Researcher: The target is a ribosomal-protein-alanine N-acetyltransferase from Fructobacillus, and the binder is an antibody Fv.

Target sequence: MLRAATNEDLEMIAGIAESAFGQHNPLPRNLIAQQLSAGRVSYLIDGSGAAFISFSQVLDEIEIYDLAVVKGRQGQGIGQVLFNTFLQEYADNHFFLEVAEGNLAARHIYEKMGFQQYHERSNYYQDGQTAILMEKKP

Starting Fv: VH: EVQLVQSGAEVKKPGASVKVSCKASGYTFTRYSIHWVRQAPGQGLEWIGGIFFRLGTKVYRRKFQGRVTMTADTSTSTVYMELSSLRSEDTAVYYCARLVGTGVFDVWGQGTLVTVSS VL: DVQVTQSPSSLSASVGDRVTITCRSSQSDPILIELATYSWYLHKPGKAPQLLIYETSRRASGVPDRFSGSGSGTDFTLTISSLQPEDFATYYCMQYFDLLATFGQGTKVEIK

Folding the sequences together gives this model.
């Protein structure tokens, strides 16, 4: 069961992000607070409070941002349940995500999930690698 | 008691096919997927594929796609794996296993030795 | 395809030794890394594989408490705190993700 986060969930989301991402955490507390307050980025929290997925939505278009599981709960399949539930509950929407060009295994996996490449963005990552932009239509 | 019981050893020539059976008992057969894993002499465990009854699908590792077929007979609670165009490197012990939970093989068959020799 | 690599490939140990085996996934996508589950199996010649650890750190029924698992991200570890004579076997980690199972190449633990 997924639930939508509110401003009251700030500390929970920040804790999950710090645990999951460590020193490379893209989601410092003040950014999460701004996102929750502005309402442009949505966070869904799993029933155990151990994981979240974040995304933005404009009309029927969803851009998937981050999926995080607390470090002590990783490798237990929690992320798979969260991701599948998200895709199913929002199945009437047009999903977008990005993946590194050189990660052929991930591109194949996303294709099996119904994503297809529609564009690419050169020199997107810090290592100069191209991002493959993928979409999953309703 | 949950059990998976496999058919007996097979000796085949290159180019032939082999069909190994796996009979399940002690649980609701279609509630869980059944998978096949092999071990060639001197090699590690290698997942071949699985049949997912509740999803209505079969998934095979890419290297076996086109050579492997998995089927089931729900009336006898039996899964079959057929591997065609056999080569000497297909000599292995073939195991069936039940997948449960978040993706774990909790019960295994006893193994079936398939020997491919000219 | 995602690769799962174990280290070491083999080791020799004496009864009572602490043994540590590591497992690493080649997956680097930030979303897909979070989707997998990891388990550990023991395999002896002539016998079926046996589940030891599931969901990273949970012991299967009947597995002695000298076996423990840990890890996060793409790096996972099986530890045997005090090796017993019956523990000489080959150990496999397995990643399950997106209907696909991937075994590591195995770690053979030999007596000496």
């Amino acid at each position: 069961m997924l639930r939508a986060a509110t401003n009251e969930d700030l500390e929970m989301i920040a804790g999950i992000a710090e645990s999951a991402f460590g020193q490379h955490n893209p989601l410092p507390r003040n950014l999460i607070a701004q996102q929750l307050s502005a309402g442009r980025v949505s966070y869904l929290i799993d029933g155990s409070g151990a994981a979240f997925i974040s995304f933005s939505q404009v009309l029927d278009e969803i851009e998937i941002y981050d999926l995080a599981v607390v470090k002590g709960r990783q490798g237990q399949g929690i992320g798979q349940v969260l991701f599948n539930t998200f895709l199913q509950e929002y199945a009437d929407n047009h999903f977008f995500l990005e993946v590194a060009e050189g990660n052929l295994a991930a591109r194949h996996i996303y294709e099996k999930m119904g994503f297809q490449q529609y564009h690419e963005r050169s020199n997107y990552y810090q290592d100069g690698q191209t991002a493959i932009l993928m979409e999953k239509k309703p | 008691e949950v059990q998976l019981v496999q058919s007996g050893a097979e000796v085949k020539k290159p180019g032939a096919s082999v069909k190994v059976s796996c009979k399940a008992s002690g649980y609701t057969f279609t509630r869980y997927s059944i998978h096949w894993v092999r071990q060639a002499p001197g090699q590690g465990l290698e997942w071949i594929g699985g049949i997912f009854f509740r999803l209505g699908t079969k998934v095979y590792r890419r290297k076996f796609q086109g050579r492997v077929t998995m089927t089931a007979d729900t009336s006898t609670s039996t899964v079959y794996m057929e591997l065609s165009s056999l080569r000497s490197e297909d000599t292995a012990v073939y195991y069936c296993a039940r997948l449960v939970g978040t993706g774990v093989f909790d019960v295994w068959g006893q193994g079936t030795l398939v020997t491919v020799s000219s | 395809d995602v690769q799962v690599t174990q280290s070491p490939s083999s080791l020799s140990a004496s009864v009572g030794d602490r043994v540590t085996i590591t497992c690493r996934s080649s997956q680097s996508d930030p979303i897909l890394i979070e989707l997998a589950t990891y388990s550990w199996y023991l395999h002896k010649p002539g016998k079926a594989p046996q589940l030891l650890i599931y969901e990273t750190s949970r012991r299967a029924s009947g597995v002695p408490d000298r076996f423990s698992g840990s890890g996060s991200g793409t790096d996972f570890t099986l530890t045997i705190s005090s090796l017993q004579p019956e523990d000489f076997a080959t150990y496999y980690c397995m990643q399950y993700f997106d209907l696909l199972a991937t075994f590591g190449q195995g770690t053979k633990v030999e007596i000496k």

Where is the site?

Modeller: It spans the target's Gln74 to Gly77 loop, a strand carrying Leu67, and helices bearing Gln80, Phe83, Ile109 and Tyr110. Antibody residues take H: or L: for heavy or light chain, target residues take no prefix, and numbering is sequential along each chain. All structures and outcomes here are computed predictions, with no binding measured.

Researcher: What does L:P30I do in CDR-L1?

Modeller: Predicted affinity decreases. L:Pro30 only grazes Leu67, yet the isoleucine mutant has no reliable placement on the target. Proline may help by restricting the loop's shape.

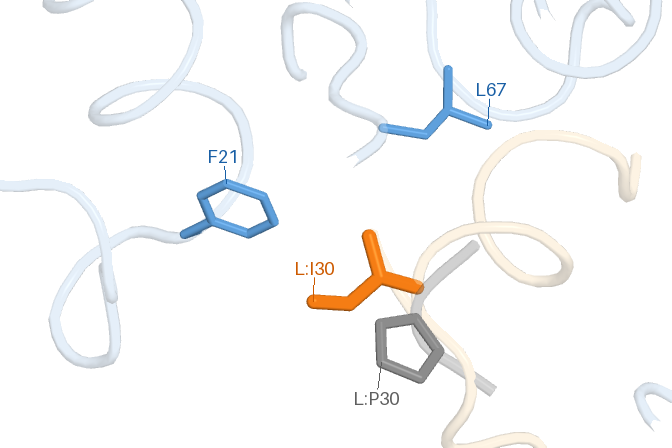
L:P30I near Phe21 and Leu67, with the old side chain gray, the new one orange and target residues blue. In every panel, a dashed line is a polar contact in that particular model; some don't hold up in repeat predictions, and the text doesn't count them.

Researcher: And next door, L:D29F?

Modeller: This also decreases predicted affinity. L:Asp29 rests against Ala106 and Tyr110 and hydrogen-bonds to the latter. Phenylalanine cannot make that bond and may be too bulky, though its placement is too uncertain to tell.

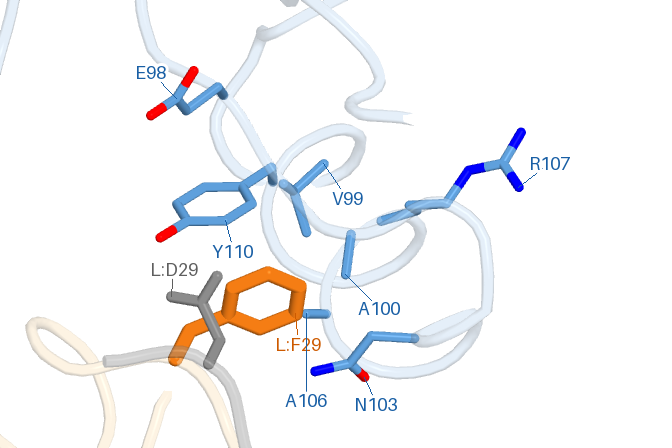
L:D29F laid onto the baseline pose, near Asn103, Ala106 and Tyr110.

Researcher: What about L:D98S in CDR-L3?

Modeller: Predicted affinity increases greatly, making this the baseline. L:Asp98 has a salt bridge to Lys112 and a backbone hydrogen bond to Gln80, whereas serine only brushes Gln80, Ile109 and Met113. L:Leu35 gains a backbone bond to Gln80, so a small neutral residue may let CDR-L1 settle better, but the contacts hardly explain so large a gain.

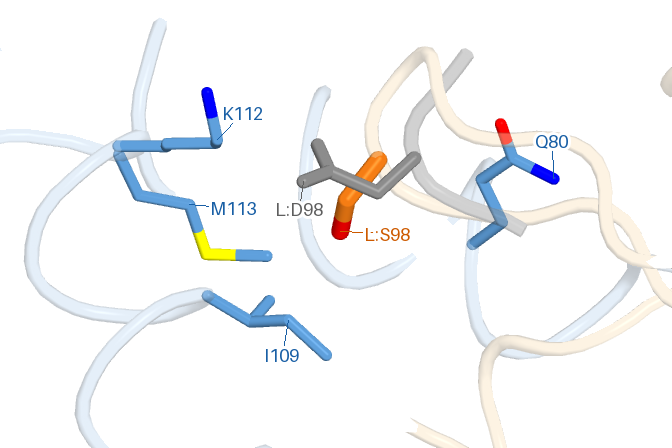
L:D98S with Gln80, Ile109, Lys112 and Met113.

Researcher: How does H:T102G fare in CDR-H3?

Modeller: It brings a large decrease in predicted affinity. Threonine sits against Gly77, while glycine keeps no lasting contact. Although L:Ser98 gains a backbone bond to Gln80, L:Leu35 loses its own, L:Ala36 loses its bond to Gly77, and L:Ile31 leaves Phe83. The threonine may therefore brace CDR-L1 against the target.

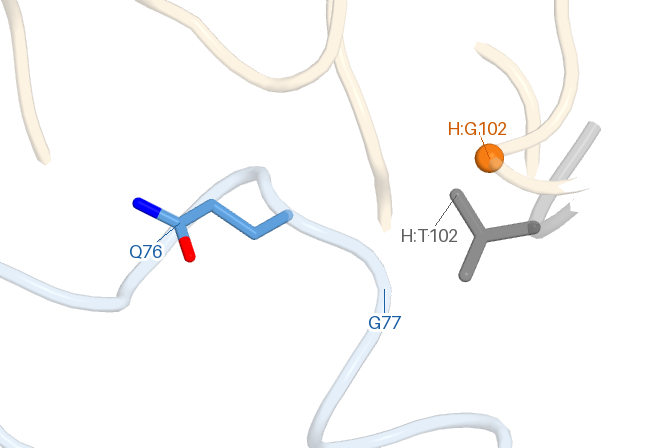
H:T102G beside Gln76 and Gly77.

Researcher: Suppose L:T37V in CDR-L1 comes with L:T56F in CDR-L2.

Modeller: Predicted affinity decreases sharply, and no dependable pose emerges. Both threonines hydrogen-bond to the target backbone, L:Thr37 at Gly75 and L:Thr56 at Gln74 and Gly75. Lost hydroxyls or added bulk could be responsible, and the pair cannot be separated.

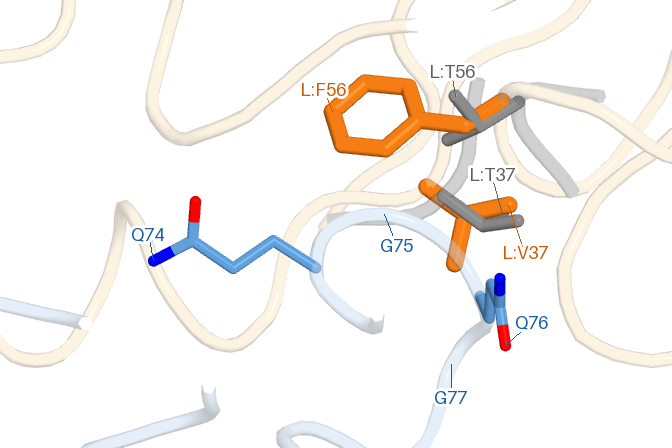
L:T37V and L:T56F along the Gln74 to Gly77 loop.

Researcher: And H:V104T with L:T56A?

Modeller: Predicted affinity increases, and both changes join the baseline. Neither residue at H:104, in CDR-H3, holds a target contact. L:Ala56 gives up threonine's hydrogen bonds and just skims Gln74, Gly75 and Gln76, while L:Ile31 loses contact with Phe83. Those bonds appear dispensable here, but the contacts leave the gain unexplained, and neither change can take sole credit.

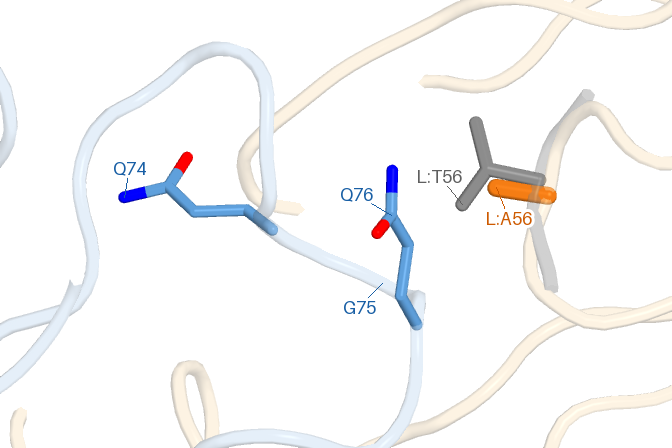
L:T56A beside Gln74, Gly75 and Gln76.

Researcher: What comes of L:S57H in CDR-L2 plus L:F97Y in CDR-L3?

Modeller: A steep decrease in predicted affinity. Histidine presses against Gln76, which serine scarcely reaches, and tyrosine meets Ile109 as phenylalanine does. These contacts show no clear cause.

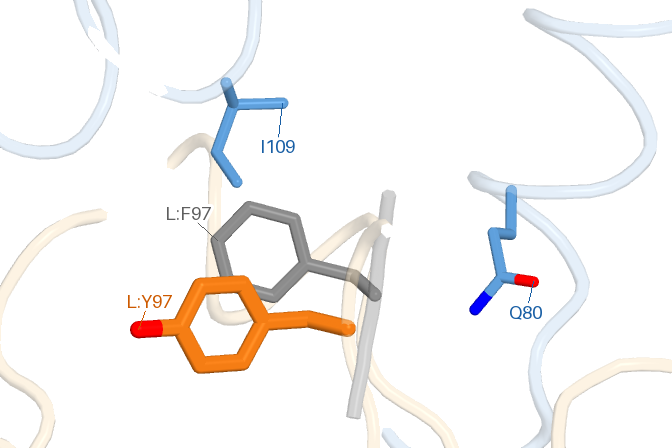
L:F97Y with Gln80 and Ile109.

Researcher: What does H:V59I do in CDR-H2?

Modeller: Predicted affinity is essentially unchanged, so the baseline keeps valine. The longer isoleucine turns a glancing contact with Lys112 into packing, and L:Leu100 meets Ile109, without evident benefit.

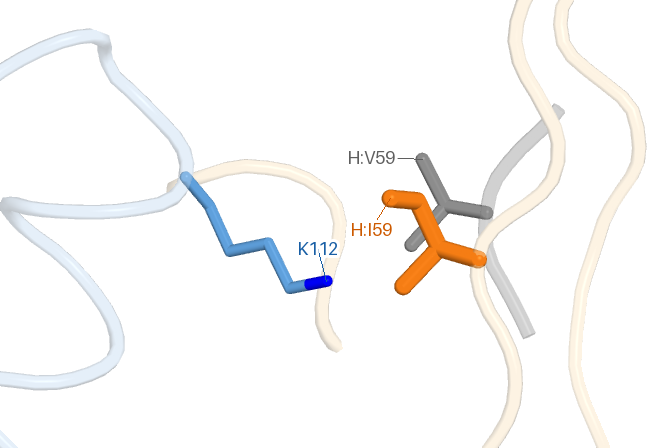
H:V59I beside Lys112.

Researcher: How about L:F97L alone?

Modeller: It increases predicted affinity and is carried forward. Both side chains lie against Ile109, so the contact partner does not explain the difference. Perhaps the smaller, more flexible leucine fits this aliphatic helix surface better than a flat ring.

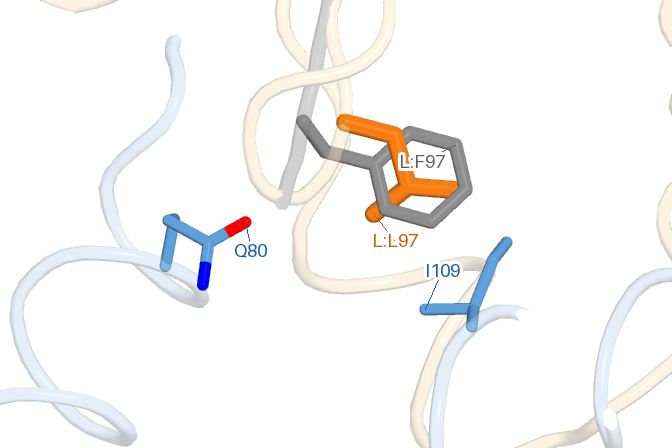
L:F97L with Gln80 and Ile109.

Researcher: And H:V59Y together with L:L97P?

Modeller: Predicted affinity stays about level, and neither change is kept. Tyrosine leans on Lys112, which valine only grazes, and proline retains leucine's contact with Ile109. Elsewhere, L:Val2 meets Ala105, L:Ile31 meets Phe83 and L:Leu99 meets Lys112, while L:Leu35 leaves Gly79. A broader interface need not rank higher.

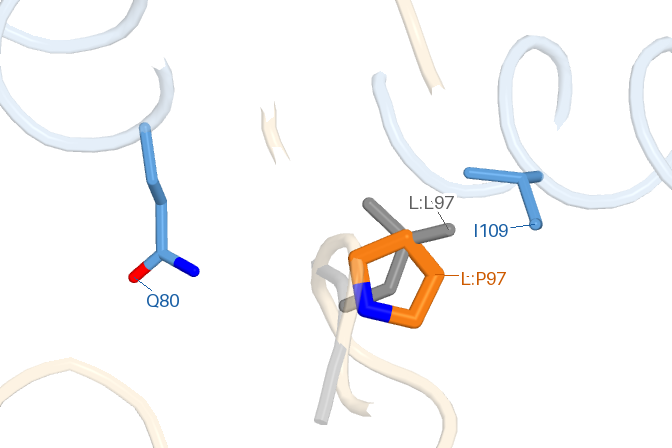
L:L97P near Gln80 and Ile109.

Researcher: Back in CDR-L1, what about L:D29I?

Modeller: Predicted affinity decreases markedly. Isoleucine lies against Asn103, abandoning aspartate's contacts with Ala106 and Tyr110, including the hydrogen bond. L:Gln27 and L:Ser28 lose their bonds to Asn103, L:Leu32 trades Tyr110 for Ala105, and framework L:Ser72 gains contacts at Lys71 and Gly72. Together with the phenylalanine mutant, this suggests that aspartate's polar bond positions the loop.

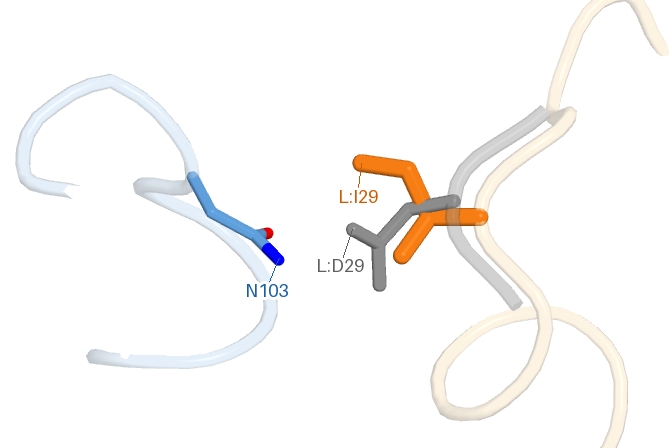
L:D29I near Asn103, with the baseline binder laid onto the mutant's pose.

Researcher: What happens with L:Y38K and L:L100H?

Modeller: Together they greatly decrease predicted affinity. In CDR-L1, lysine keeps the backbone bond to Gly75 but loses tyrosine's packing there. In CDR-L3, histidine loses leucine's hold on Ile109. Either loss could matter, and keeping the backbone bond is not enough.

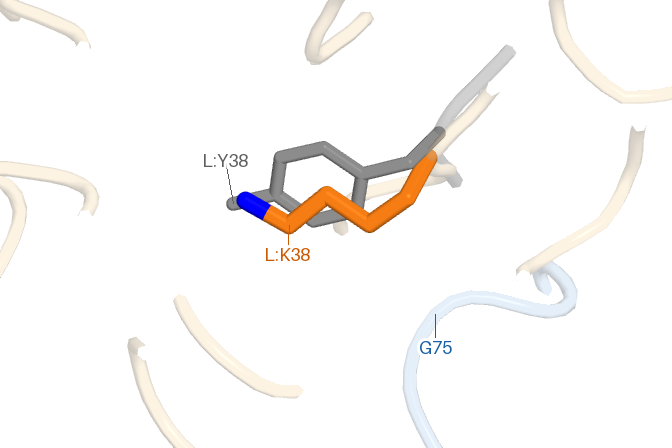
L:Y38K beside Gly75.

Researcher: And L:L35D in CDR-L1?

Modeller: Predicted affinity decreases steeply, and the mutant cannot be placed with confidence. L:Leu35 nestles among Leu67, Gly79, Gln80 and Phe83. Aspartate would put a charge into this largely hydrophobic patch, probably paying to shed water while losing the packing.

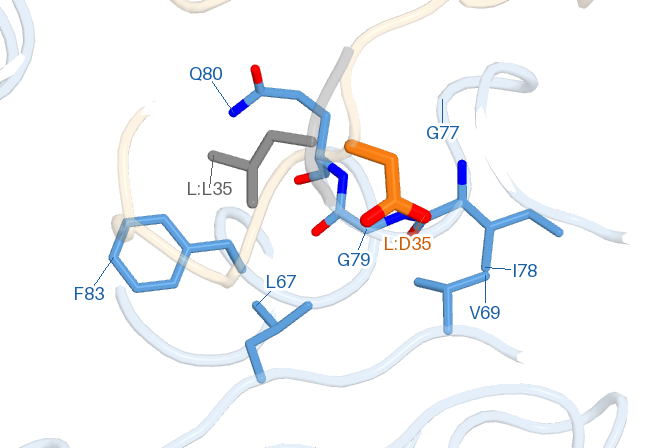
L:L35D laid onto the baseline pose, among Leu67, Gly79, Gln80 and Phe83.

Researcher: How does L:T37G with L:S57L compare?

Modeller: There is a large decrease in predicted affinity, with no trustworthy pose. L:Thr37 bonds to the Gly75 backbone and rests on Gln76, which L:Ser57 only brushes. Glycine removes that side chain and may loosen the loop, though leucine's bulk could also contribute.

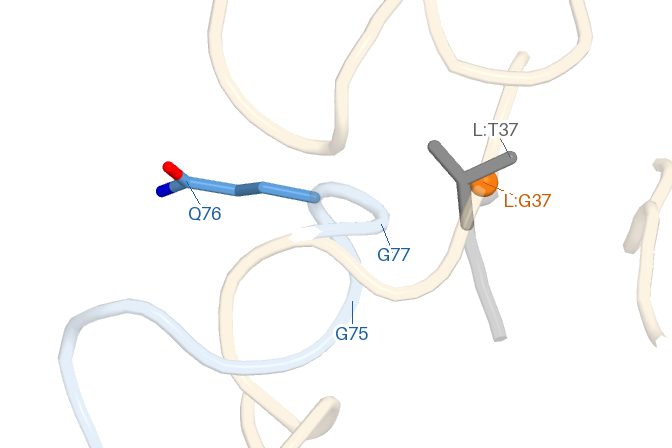
L:T37G laid onto the baseline pose, beside Gly75, Gln76 and Gly77.

Researcher: What if L:I31L accompanies L:T37V?

Modeller: Predicted affinity decreases. L:Leu31 contacts Phe83 where isoleucine contacts Leu67. Valine, shaped like threonine but lacking its hydroxyl, exchanges the Gly75 bond and Gln76 contact for packing against Gly77 and Gln80. L:Gln27 loses its Asn103 bond and L:Leu35 slips from Gly79 and Gln80. New contacts with Lys112 and Met113 apparently do not compensate, and either change could be responsible.

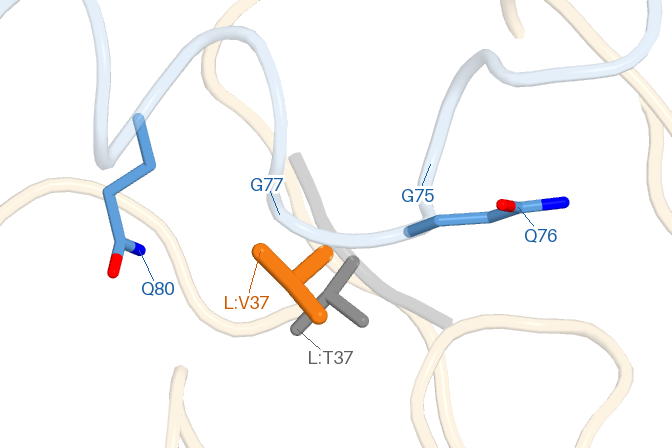
L:T37V with Gly75, Gln76, Gly77 and Gln80.

Researcher: And exchanging neighbours, with L:T37Y and L:Y38T?

Modeller: The swap strongly decreases predicted affinity and leaves the pose uncertain. In the baseline, both residues hydrogen-bond to Gly75, with threonine against Gln76 and tyrosine against Gly75. That fit may depend on the order of the small and large side chains.

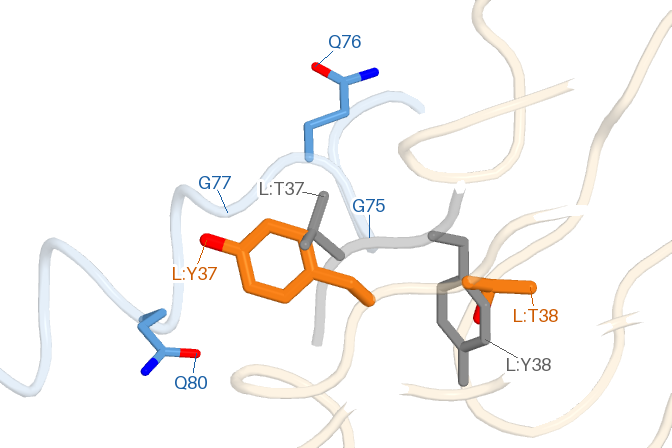
L:T37Y and L:Y38T near Gly75, Gln76, Gly77 and Gln80.

Researcher: Which design is best overall?

Modeller: The one carrying L:D98S, H:V104T, L:T56A and L:F97L. Its predicted affinity is far above the start's, and its modelled interface is confident. In this complex, L:Ser98 hydrogen-bonds to Gln80 and L:Ala56 rests on Gly75.

Its sequence: VH: EVQLVQSGAEVKKPGASVKVSCKASGYTFTRYSIHWVRQAPGQGLEWIGGIFFRLGTKVYRRKFQGRVTMTADTSTSTVYMELSSLRSEDTAVYYCARLVGTGTFDVWGQGTLVTVSS VL: DVQVTQSPSSLSASVGDRVTITCRSSQSDPILIELATYSWYLHKPGKAPQLLIYEASRRASGVPDRFSGSGSGTDFTLTISSLQPEDFATYYCMQYLSLLATFGQGTKVEIK

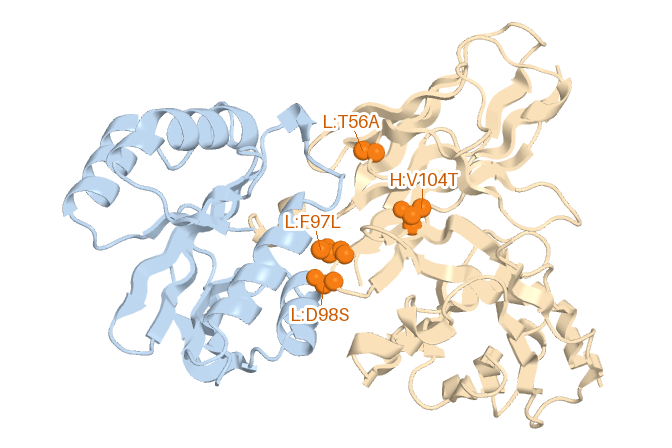
The whole final complex, with the target pale blue, the binder pale orange and side chains that differ from the start as orange spheres.

Researcher: So what does this target want from a binder?

Modeller: The predictions favor an interface carried by CDR-L1, with L:Glu34, L:Ala36 and L:Tyr38 pairing backbone to backbone with Gly79, Gly77 and Gly75. They favor L:Asp29 bonding to Tyr110, hydrophobic L:Leu35 by Leu67 and Phe83, proline at L:30 and H:Thr102 against Gly77. In CDR-L3, they prefer leucine at L:97 against Ile109 and small, neutral serine at L:98. Paired changes more tentatively support the hydroxyl of L:Thr37, the packing of L:Tyr38 and L:Leu100, and small residues at L:56 and L:57. They argue against hydrophobic replacements at L:29, negative charge at L:35 or L:98, and glycine at H:102.